# Mutating an antibody Fv against an XRE family transcriptional regulator

The target is an XRE family transcriptional regulator from Bacteroidales.

Target sequence: MKTEDKPNPLNRIKAVLAEKQISAKQLASAIGRNETSVSRWCNNRIQPSVTQLQEIALFLDVDMRELLCSTKNIDV

Starting Fv, each chain numbered sequentially: VH: EVQLVESGGGLVQPGGSLRLSCAASGFTFSDYFIHWVRQAPGKGLEWVAYINIDSGYTSYADSVKGRFTISADTSKNTAYLQMNSLRAEDTAVYYCARQPIPTVGNHGLDYWGQGTLVTVSS VL: DIQMTQSPSSLSASVGDRVTITCRASQSVGKYVAWYQQKPGKAPKLLIYSASSLQSGVPSRFSGSRSGTDFTLTISSLQPEDFATYYCQQYFSAPYTFGQGTKVEIK

Co-folded model of the target and the binder:
């Protein structure tokens, strides 16, 4: 990659993990998923499926909507 | 009607190999993690490994990494534990057990097989 | 690794007694603690999951509770069939470690 392309963040998984004091490694083991994939989700390099968001939310004991960034327009 | 049946235990010399089987029935196999847990004679329970049947993800205790491999054949509803480079300290009863995946439940190991004995001795 | 320190290692009690077994996690495990009963020559049986949820088919005299990293299994009125060894387990983070066990003997 010749220039850095930062993904627009779509998920808040990293933020919610930090609030819960849970590591990406702990999440990976709890849901039985590859640690590399979980790390890439946390950095918004790839996105989990909707079903994978449900798995994460159930483990973290949060509403799965908390795992998503807002798409609302802030033009008030 | 839920059943987990272990087989393949026996007597083996140090450095040898065995493959344990865990045949499952009475439940949807891919809805569960399958674990192996062992118990040395007169000792407590030690977690060995698990597999997520749906994803194929595996995890191992440090004491068995590089020597043991957990796998599954979903067409046969069977999980396996391939044990290589066996040592005297691997002598134990080996149980398979199931744990629901997060979308099915939040239980621990909610059903256990009866175990199979592995003895590693000269 | 998360250590589960279980106490006592053994106890003797009479039928009808209230029995309490404790388990302390070396770090936070949330609610992800289970309790198992194992009788001699038998596989373990799940009693309590998610710290305090009673497994289907388990008598209501068994209960579990959590205070921080301290987890408790209580048998409200000990019965003769409750002679067994009890184990706690954390299933929060691999490796999914067990406590060393508590042997409950009937006087």
């Amino acid at each position: 990659m010749k220039t850095e392309d930062k993904p627009n963040p779509l998920n808040r998984i990293k933020a919610v993990l930090a609030e819960k004091q849970i590591s990406a490694k702990q999440l990976a083991s709890a849901i039985g998923r590859n640690e590399t994939s979980v790390s890439r989700w946390c950095n918004n390099r790839i996105q989990p499926s909707v079903t994978q968001l449900q798995e994460i939310a159930l483990f973290l004991d949060v509403d799965m909507r908390e795992l998503l960034c807002s798409t609302k327009n802030i033009d008030v | 009607e839920v059943q987990l049946v272990e087989s393949g235990g026996g007597l083996v010399q140090p450095g040898g190999s065995l493959r344990l089987s865990c045949a499952a029935s009475g439940f949807t196999f891919s809805d569960y993690f399958i674990h192996w847990v062992r118990q040395a004679p007169g000792k407590g329970l030690e977690w060995v490994a698990y597999i997520n049947i749906d994803s194929g993800y595996t995890s191992y205790a440090d004491s068995v990494k590089g020597r043991f491999t957990i796998s599954a054949d979903t067409s046969k509803n069977t999980a396996y534990l391939q044990m290589n480079s066996l040592r005297a300290e691997d002598t134990a009863v080996y149980y398979c057990a199931r744990q629901p995946i997060p979308t099915v439940g939040n239980h621990g190991l909610d059903y256990w097989g009866q175990g199979t004995l592995v003895t590693v001795s000269s | 690794d998360i250590q589960m320190t279980q106490s006592p290692s053994s106890l003797s009690a009479s039928v009808g007694d209230r029995v309490t077994i404790t388990c302390r996690a070396s770090q936070s495990v949330g609610k992800y603690v289970a309790w198992y009963q194992q009788k001699p020559g038998k596989a373990p049986k799940l009693l309590i999951y998610s710290a305090s949820s009673l497994q289907s088919g388990v008598p209501s005299r068994f209960s579990g509770s959590r205070s921080g990293t301290d987890f408790t299994l209580t048998i409200s009125s000990l019965q003769p069939e409750d002679f067994a060894t009890y184990y706690c387990q954390q299933y929060f983070s691999a490796p999914y470690t067990f406590g060393q066990g508590t042997k409950v003997e009937i006087k």

Every structure and every conclusion about binding here is computed, not measured.

## Heavy N52R

Heavy Asn52, in CDR-H2, hydrogen bonds to the backbone of target Ile31 and Gly32. With N52R, the modelled interaction gets much stronger, and this variant becomes the current lead.

Arginine keeps the bond to Ile31, rests against Gly32 and forms a salt bridge with target Glu55. Its long side chain and broad guanidinium group probably suit this site well enough to outweigh the nearby positive charge of target Arg33.

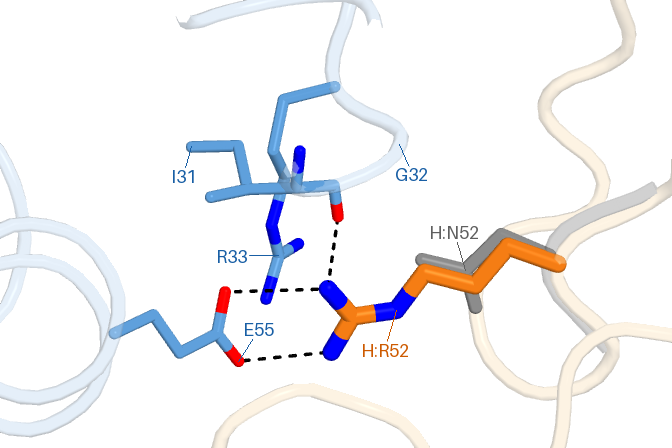
Heavy N52R beside target Ile31, Gly32, Arg33 and Glu55, with the old side chain gray, the new one orange and target residues blue. Throughout, dashed lines are the polar contacts of just the one model drawn; the text goes by what most predictions agree on, which may be fewer bonds.

## Heavy F33R and light Y32D

Heavy Phe33 lies against target Ile31 and Gly32, while light Tyr32 touches target Phe59 and hydrogen bonds to its backbone. Combining F33R and Y32D makes the modelled interaction far weaker.

The complex cannot be placed reliably, so the new contacts are unknown. Putting charges against nonpolar surface is plausibly costly, but the two effects cannot be separated.

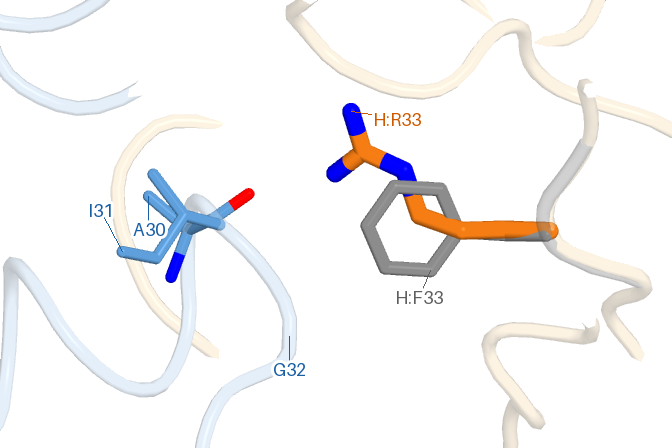
Heavy F33R, laid onto the earlier design's pose, near target Ala30, Ile31 and Gly32.

## Heavy R52T

Heavy Arg52 links the target's Ile31 backbone to Glu55. After R52T, the modelled interaction weakens sharply.

Again no dependable pose emerges. Threonine is short and uncharged, so it probably cannot span these sites.

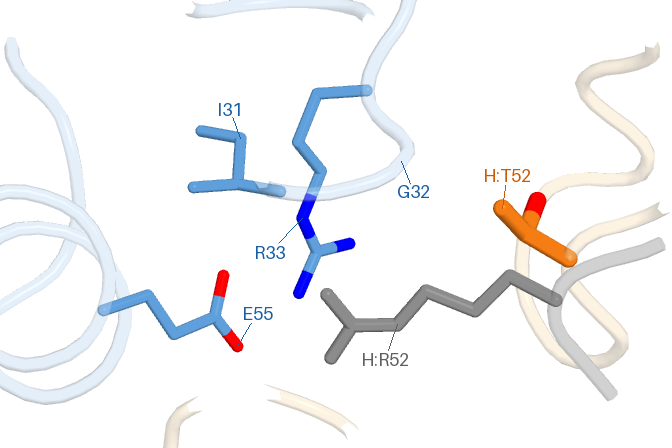
Heavy R52T with target Ile31, Gly32, Arg33 and Glu55.

## Heavy Y57H and light G30Y

Heavy Tyr57 covers target Gly32, Arg33 and Asn34; light Gly30, in CDR-L1, has no consistent contact. Together, Y57H and G30Y strengthen the modelled interaction, and both pass into the current lead.

Heavy His57 retains Gly32 and Arg33. Light Tyr30 reaches target Ile22 and hydrogen bonds to the backbone of target Lys20, and heavy Tyr50 now touches Gly32. Adding a side chain where glycine offers none could explain the gain, although neither mutation is tested alone.

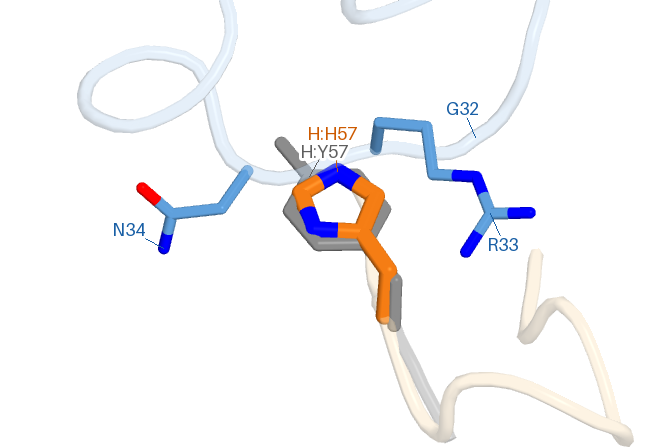
Heavy Y57H beside target Gly32, Arg33 and Asn34.

## Light Y96F

Light Tyr96, in CDR-L3, hydrogen bonds to the backbone of target Ser29. Y96F removes its hydroxyl. The modelled interaction gets stronger, so the current lead takes this mutation too.

Phenylalanine only grazes Ser29, and heavy Ser55 loses a hydrogen bond to the target's Gly32 backbone. These contacts do not explain the improvement.

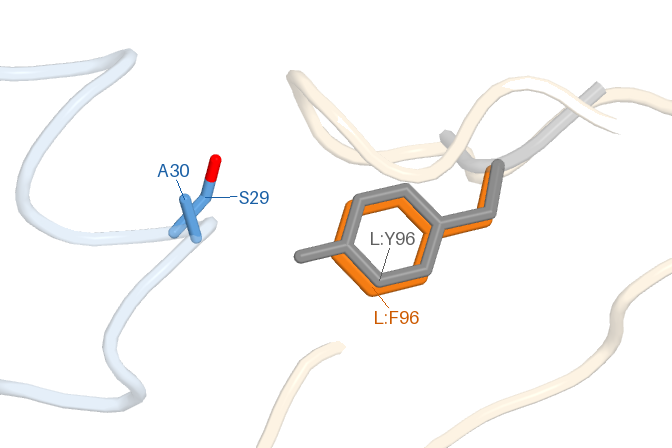
Light Y96F near target Ser29 and Ala30.

## Heavy P102F

Heavy Pro102, in CDR-H3, rests on target Ile31 and Glu55. P102F leaves the modelled interaction about the same, and the current lead keeps proline.

The aromatic ring contacts target Ile31 and Phe59, while heavy Thr103 picks up Glu55. The exchange of contacts appears roughly even.

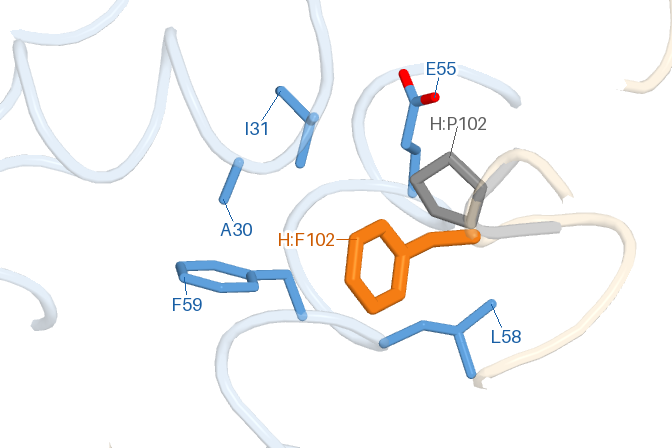
Heavy P102F among target Ala30, Ile31, Glu55, Leu58 and Phe59.

## Heavy R52K and light K31E

Heavy Arg52 holds the salt bridge to target Glu55, whereas light Lys31 just brushes target Asp61. With R52K and K31E, the modelled interaction becomes much weaker.

Heavy Lys52 preserves both the salt bridge and the bond to target Ile31, and heavy Thr103 adds contacts with target Glu55 and Leu58. Light Glu31 has no stable partner. Repulsion from Asp61 may contribute, but the contacts offer no clear explanation.

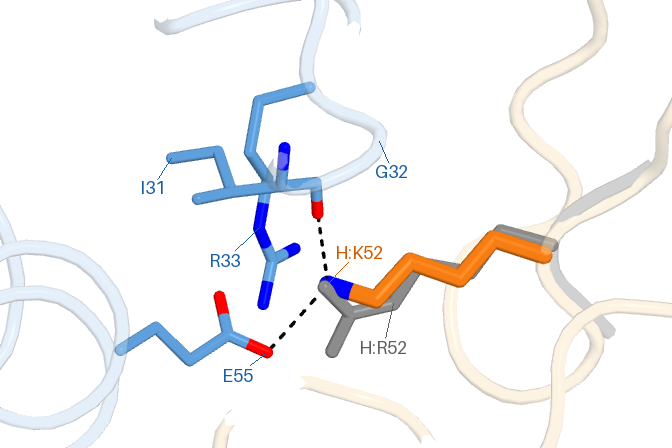
Heavy R52K with target Ile31, Gly32, Arg33 and Glu55.

## Heavy R52N and light S93D

R52N returns heavy Arg52, the partner of target Glu55, to asparagine. S93D replaces light Ser93, which touches target Gln26. A far weaker modelled interaction results.

Light Asp93 gains a salt bridge with target Lys25 and a hydrogen bond to target Ser29. Heavy Asn52 and Ser55 recover their backbone bonds to target Gly32, but the bridge to Glu55 disappears. Heavy Asp54 pairs with target Arg33 while sitting near the like-charged Glu55. Given the effect of N52R alone, losing arginine is the likely main cost.

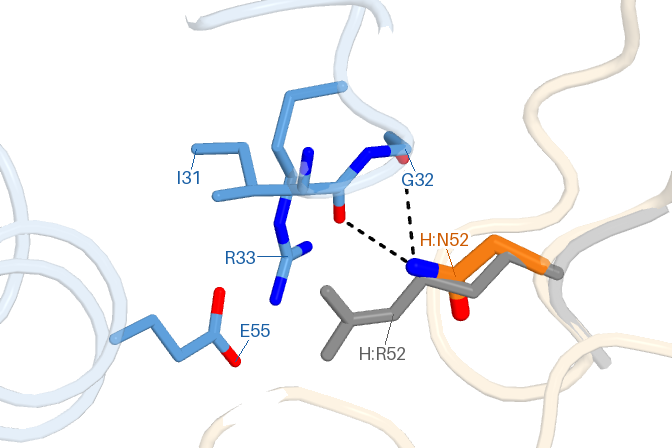
Heavy R52N beside target Ile31, Gly32, Arg33 and Glu55.

## Heavy P102L

P102L puts leucine where heavy Pro102 meets target Ile31 and Glu55. The modelled interaction is essentially unchanged, and proline stays.

Leucine contacts target Leu58 and Phe59 instead. This patch seems to accept several nonpolar shapes without preferring a larger one.

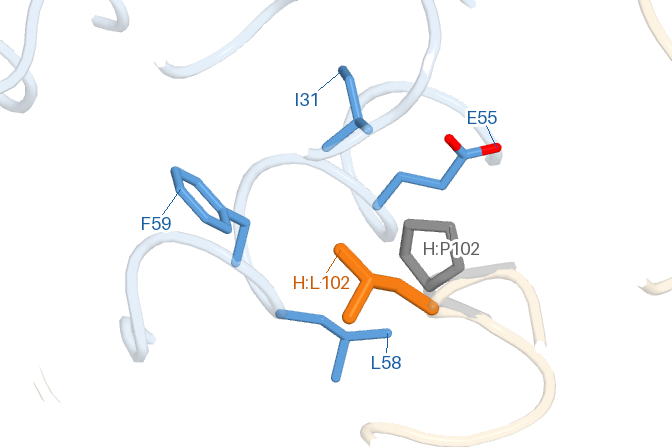
Heavy P102L near target Ile31, Glu55, Leu58 and Phe59.

## Heavy S55Y

Heavy Ser55 makes only glancing contact with target Gly32 and Arg33. S55Y makes no appreciable difference to the modelled interaction and is not retained.

Tyrosine lies against Arg33 and hydrogen bonds to both it and target Gln52. Such bonds may do little more than replace bonds to water.

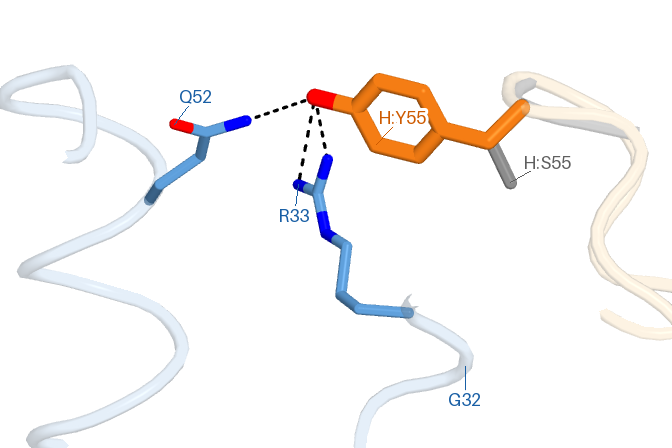
Heavy S55Y with target Gly32, Arg33 and Gln52.

## Heavy T103Q and light Y32I

Heavy Thr103 touches target Gln54, and light Tyr32 engages both the surface and the backbone of target Phe59. The modelled interaction gets weaker with T103Q and Y32I.

Heavy Gln103 hydrogen bonds to target Glu55 and the backbone of target Thr51, and heavy Ser55 regains its bond to target Gly32. Light Ile32 still touches Phe59 but lacks the ring and the hydrogen bond. Either a poorer fit there or glutamine competing with heavy Arg52 for Glu55 could be responsible.

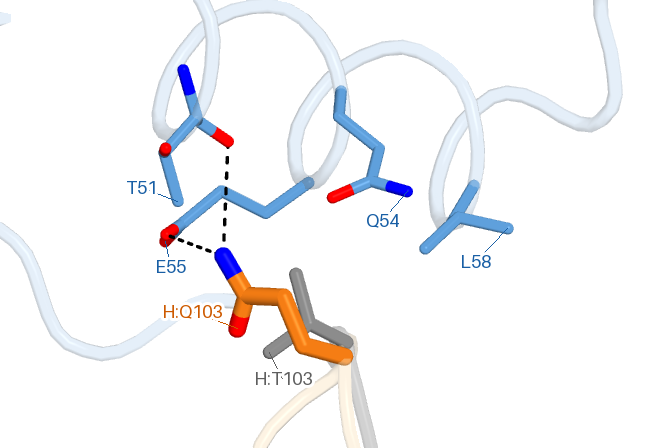
Heavy T103Q among target Thr51, Gln54, Glu55 and Leu58.

## Heavy F33S

Heavy Phe33, in CDR-H1, covers target Ile31 and Gly32. F33S weakens the modelled interaction.

Serine makes no lasting contact, and heavy Tyr50 loses touch with Gly32, although heavy Ser55 bonds to that backbone again. This single mutation suggests that the ring supplies useful nonpolar packing.

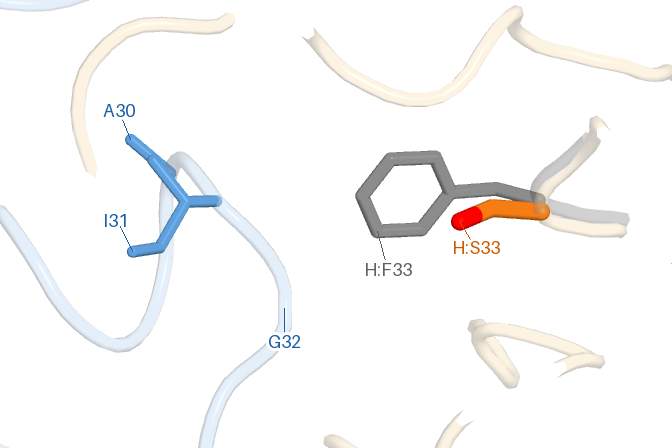
Heavy F33S near target Ala30, Ile31 and Gly32.

## Heavy R52K

Here R52K alone replaces the arginine that contacts target Ile31, Gly32 and Glu55. The modelled interaction is weaker, though less so than when light K31E accompanies it, which suggests that K31E carries its own cost.

Lysine again keeps the backbone bond and salt bridge. Heavy Thr103 touches Glu55, and heavy Asp54 comes close to that same acidic residue. Positive charge is apparently insufficient: arginine's flat group, with more hydrogen bond donors, may fit better.

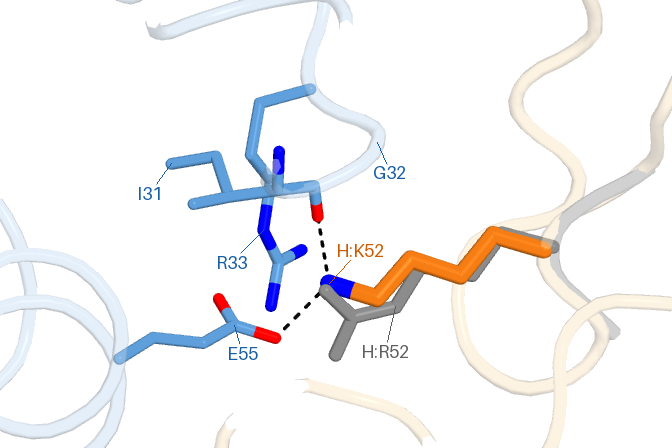
Heavy R52K beside target Ile31, Gly32, Arg33 and Glu55.

## Light Y30F

Light Tyr30 rests on target Lys20 and Ile22 and hydrogen bonds to the Lys20 backbone. With Y30F the modelled interaction holds about steady, and the current lead is unchanged.

Phenylalanine keeps only the Ile22 contact, so the hydroxyl seems to add little.

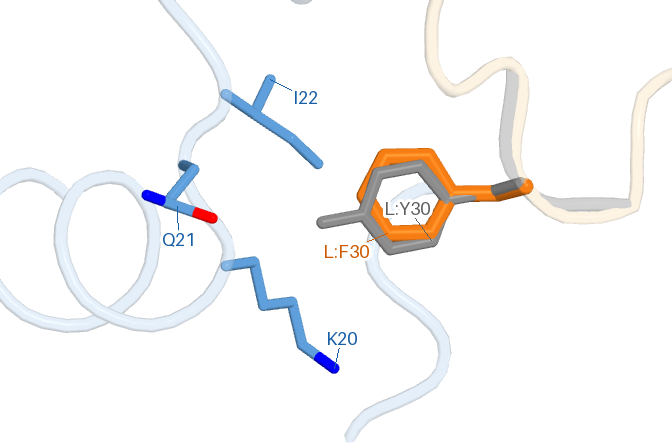
Light Y30F with target Lys20, Gln21 and Ile22.

## Light Y30M and light Y32F

Light Tyr30 and Tyr32 touch target Lys20 and Phe59, respectively, each bonding to the backbone. Y30M and Y32F together leave the modelled interaction much as it is, and neither is kept.

Light Met30 shifts to target Leu60, while light Phe32 stays on Phe59. Both hydrogen bonds vanish, suggesting that nonpolar contact is enough here.

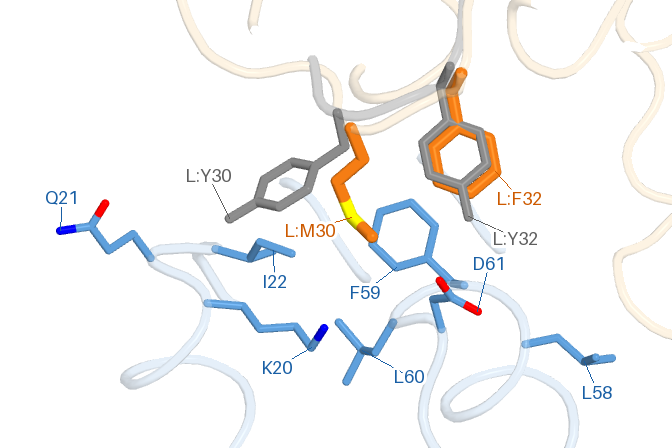
Light Y30M and Y32F near target Lys20, Ile22, Phe59 and Leu60.

## The resulting design

The best design overall carries heavy N52R and Y57H with light G30Y and Y96F. Its interface is confidently predicted, and its modelled interaction is far stronger than that of the starting Fv.

Final sequence: VH: EVQLVESGGGLVQPGGSLRLSCAASGFTFSDYFIHWVRQAPGKGLEWVAYIRIDSGHTSYADSVKGRFTISADTSKNTAYLQMNSLRAEDTAVYYCARQPIPTVGNHGLDYWGQGTLVTVSS VL: DIQMTQSPSSLSASVGDRVTITCRASQSVYKYVAWYQQKPGKAPKLLIYSASSLQSGVPSRFSGSRSGTDFTLTISSLQPEDFATYYCQQYFSAPFTFGQGTKVEIK

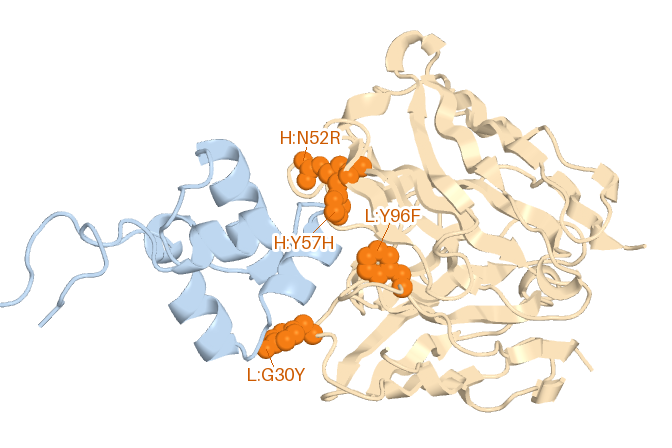
The final complex, with the target pale blue, the binder pale orange and side chains that differ from the start as orange spheres.

## What this target wants from a binder

The predictions favor arginine at heavy 52, spanning the target's Ile31 backbone and Glu55, and a large nonpolar ring at heavy 33 over target Ile31 and Gly32. They disfavor asparagine, threonine and even lysine at heavy 52, and serine at heavy 33.

On the light chain, they favor phenylalanine over tyrosine at 96. Position 30 accepts tyrosine, phenylalanine or methionine. An aromatic ring at light 32 against target Phe59 looks prudent, though every change there comes with another mutation. The same caution applies to keeping histidine at heavy 57 and threonine at heavy 103, and to avoiding glutamate at light 31.

Heavy Tyr50 and light Ala94 bond to target Ser29, and light Phe92 contacts target Ile22, Gln26 and Phe59, but these positions remain untested. Larger side chains at heavy 55 or 102 bring no predicted gain, and extra polar contacts do not by themselves make the modelled interaction stronger.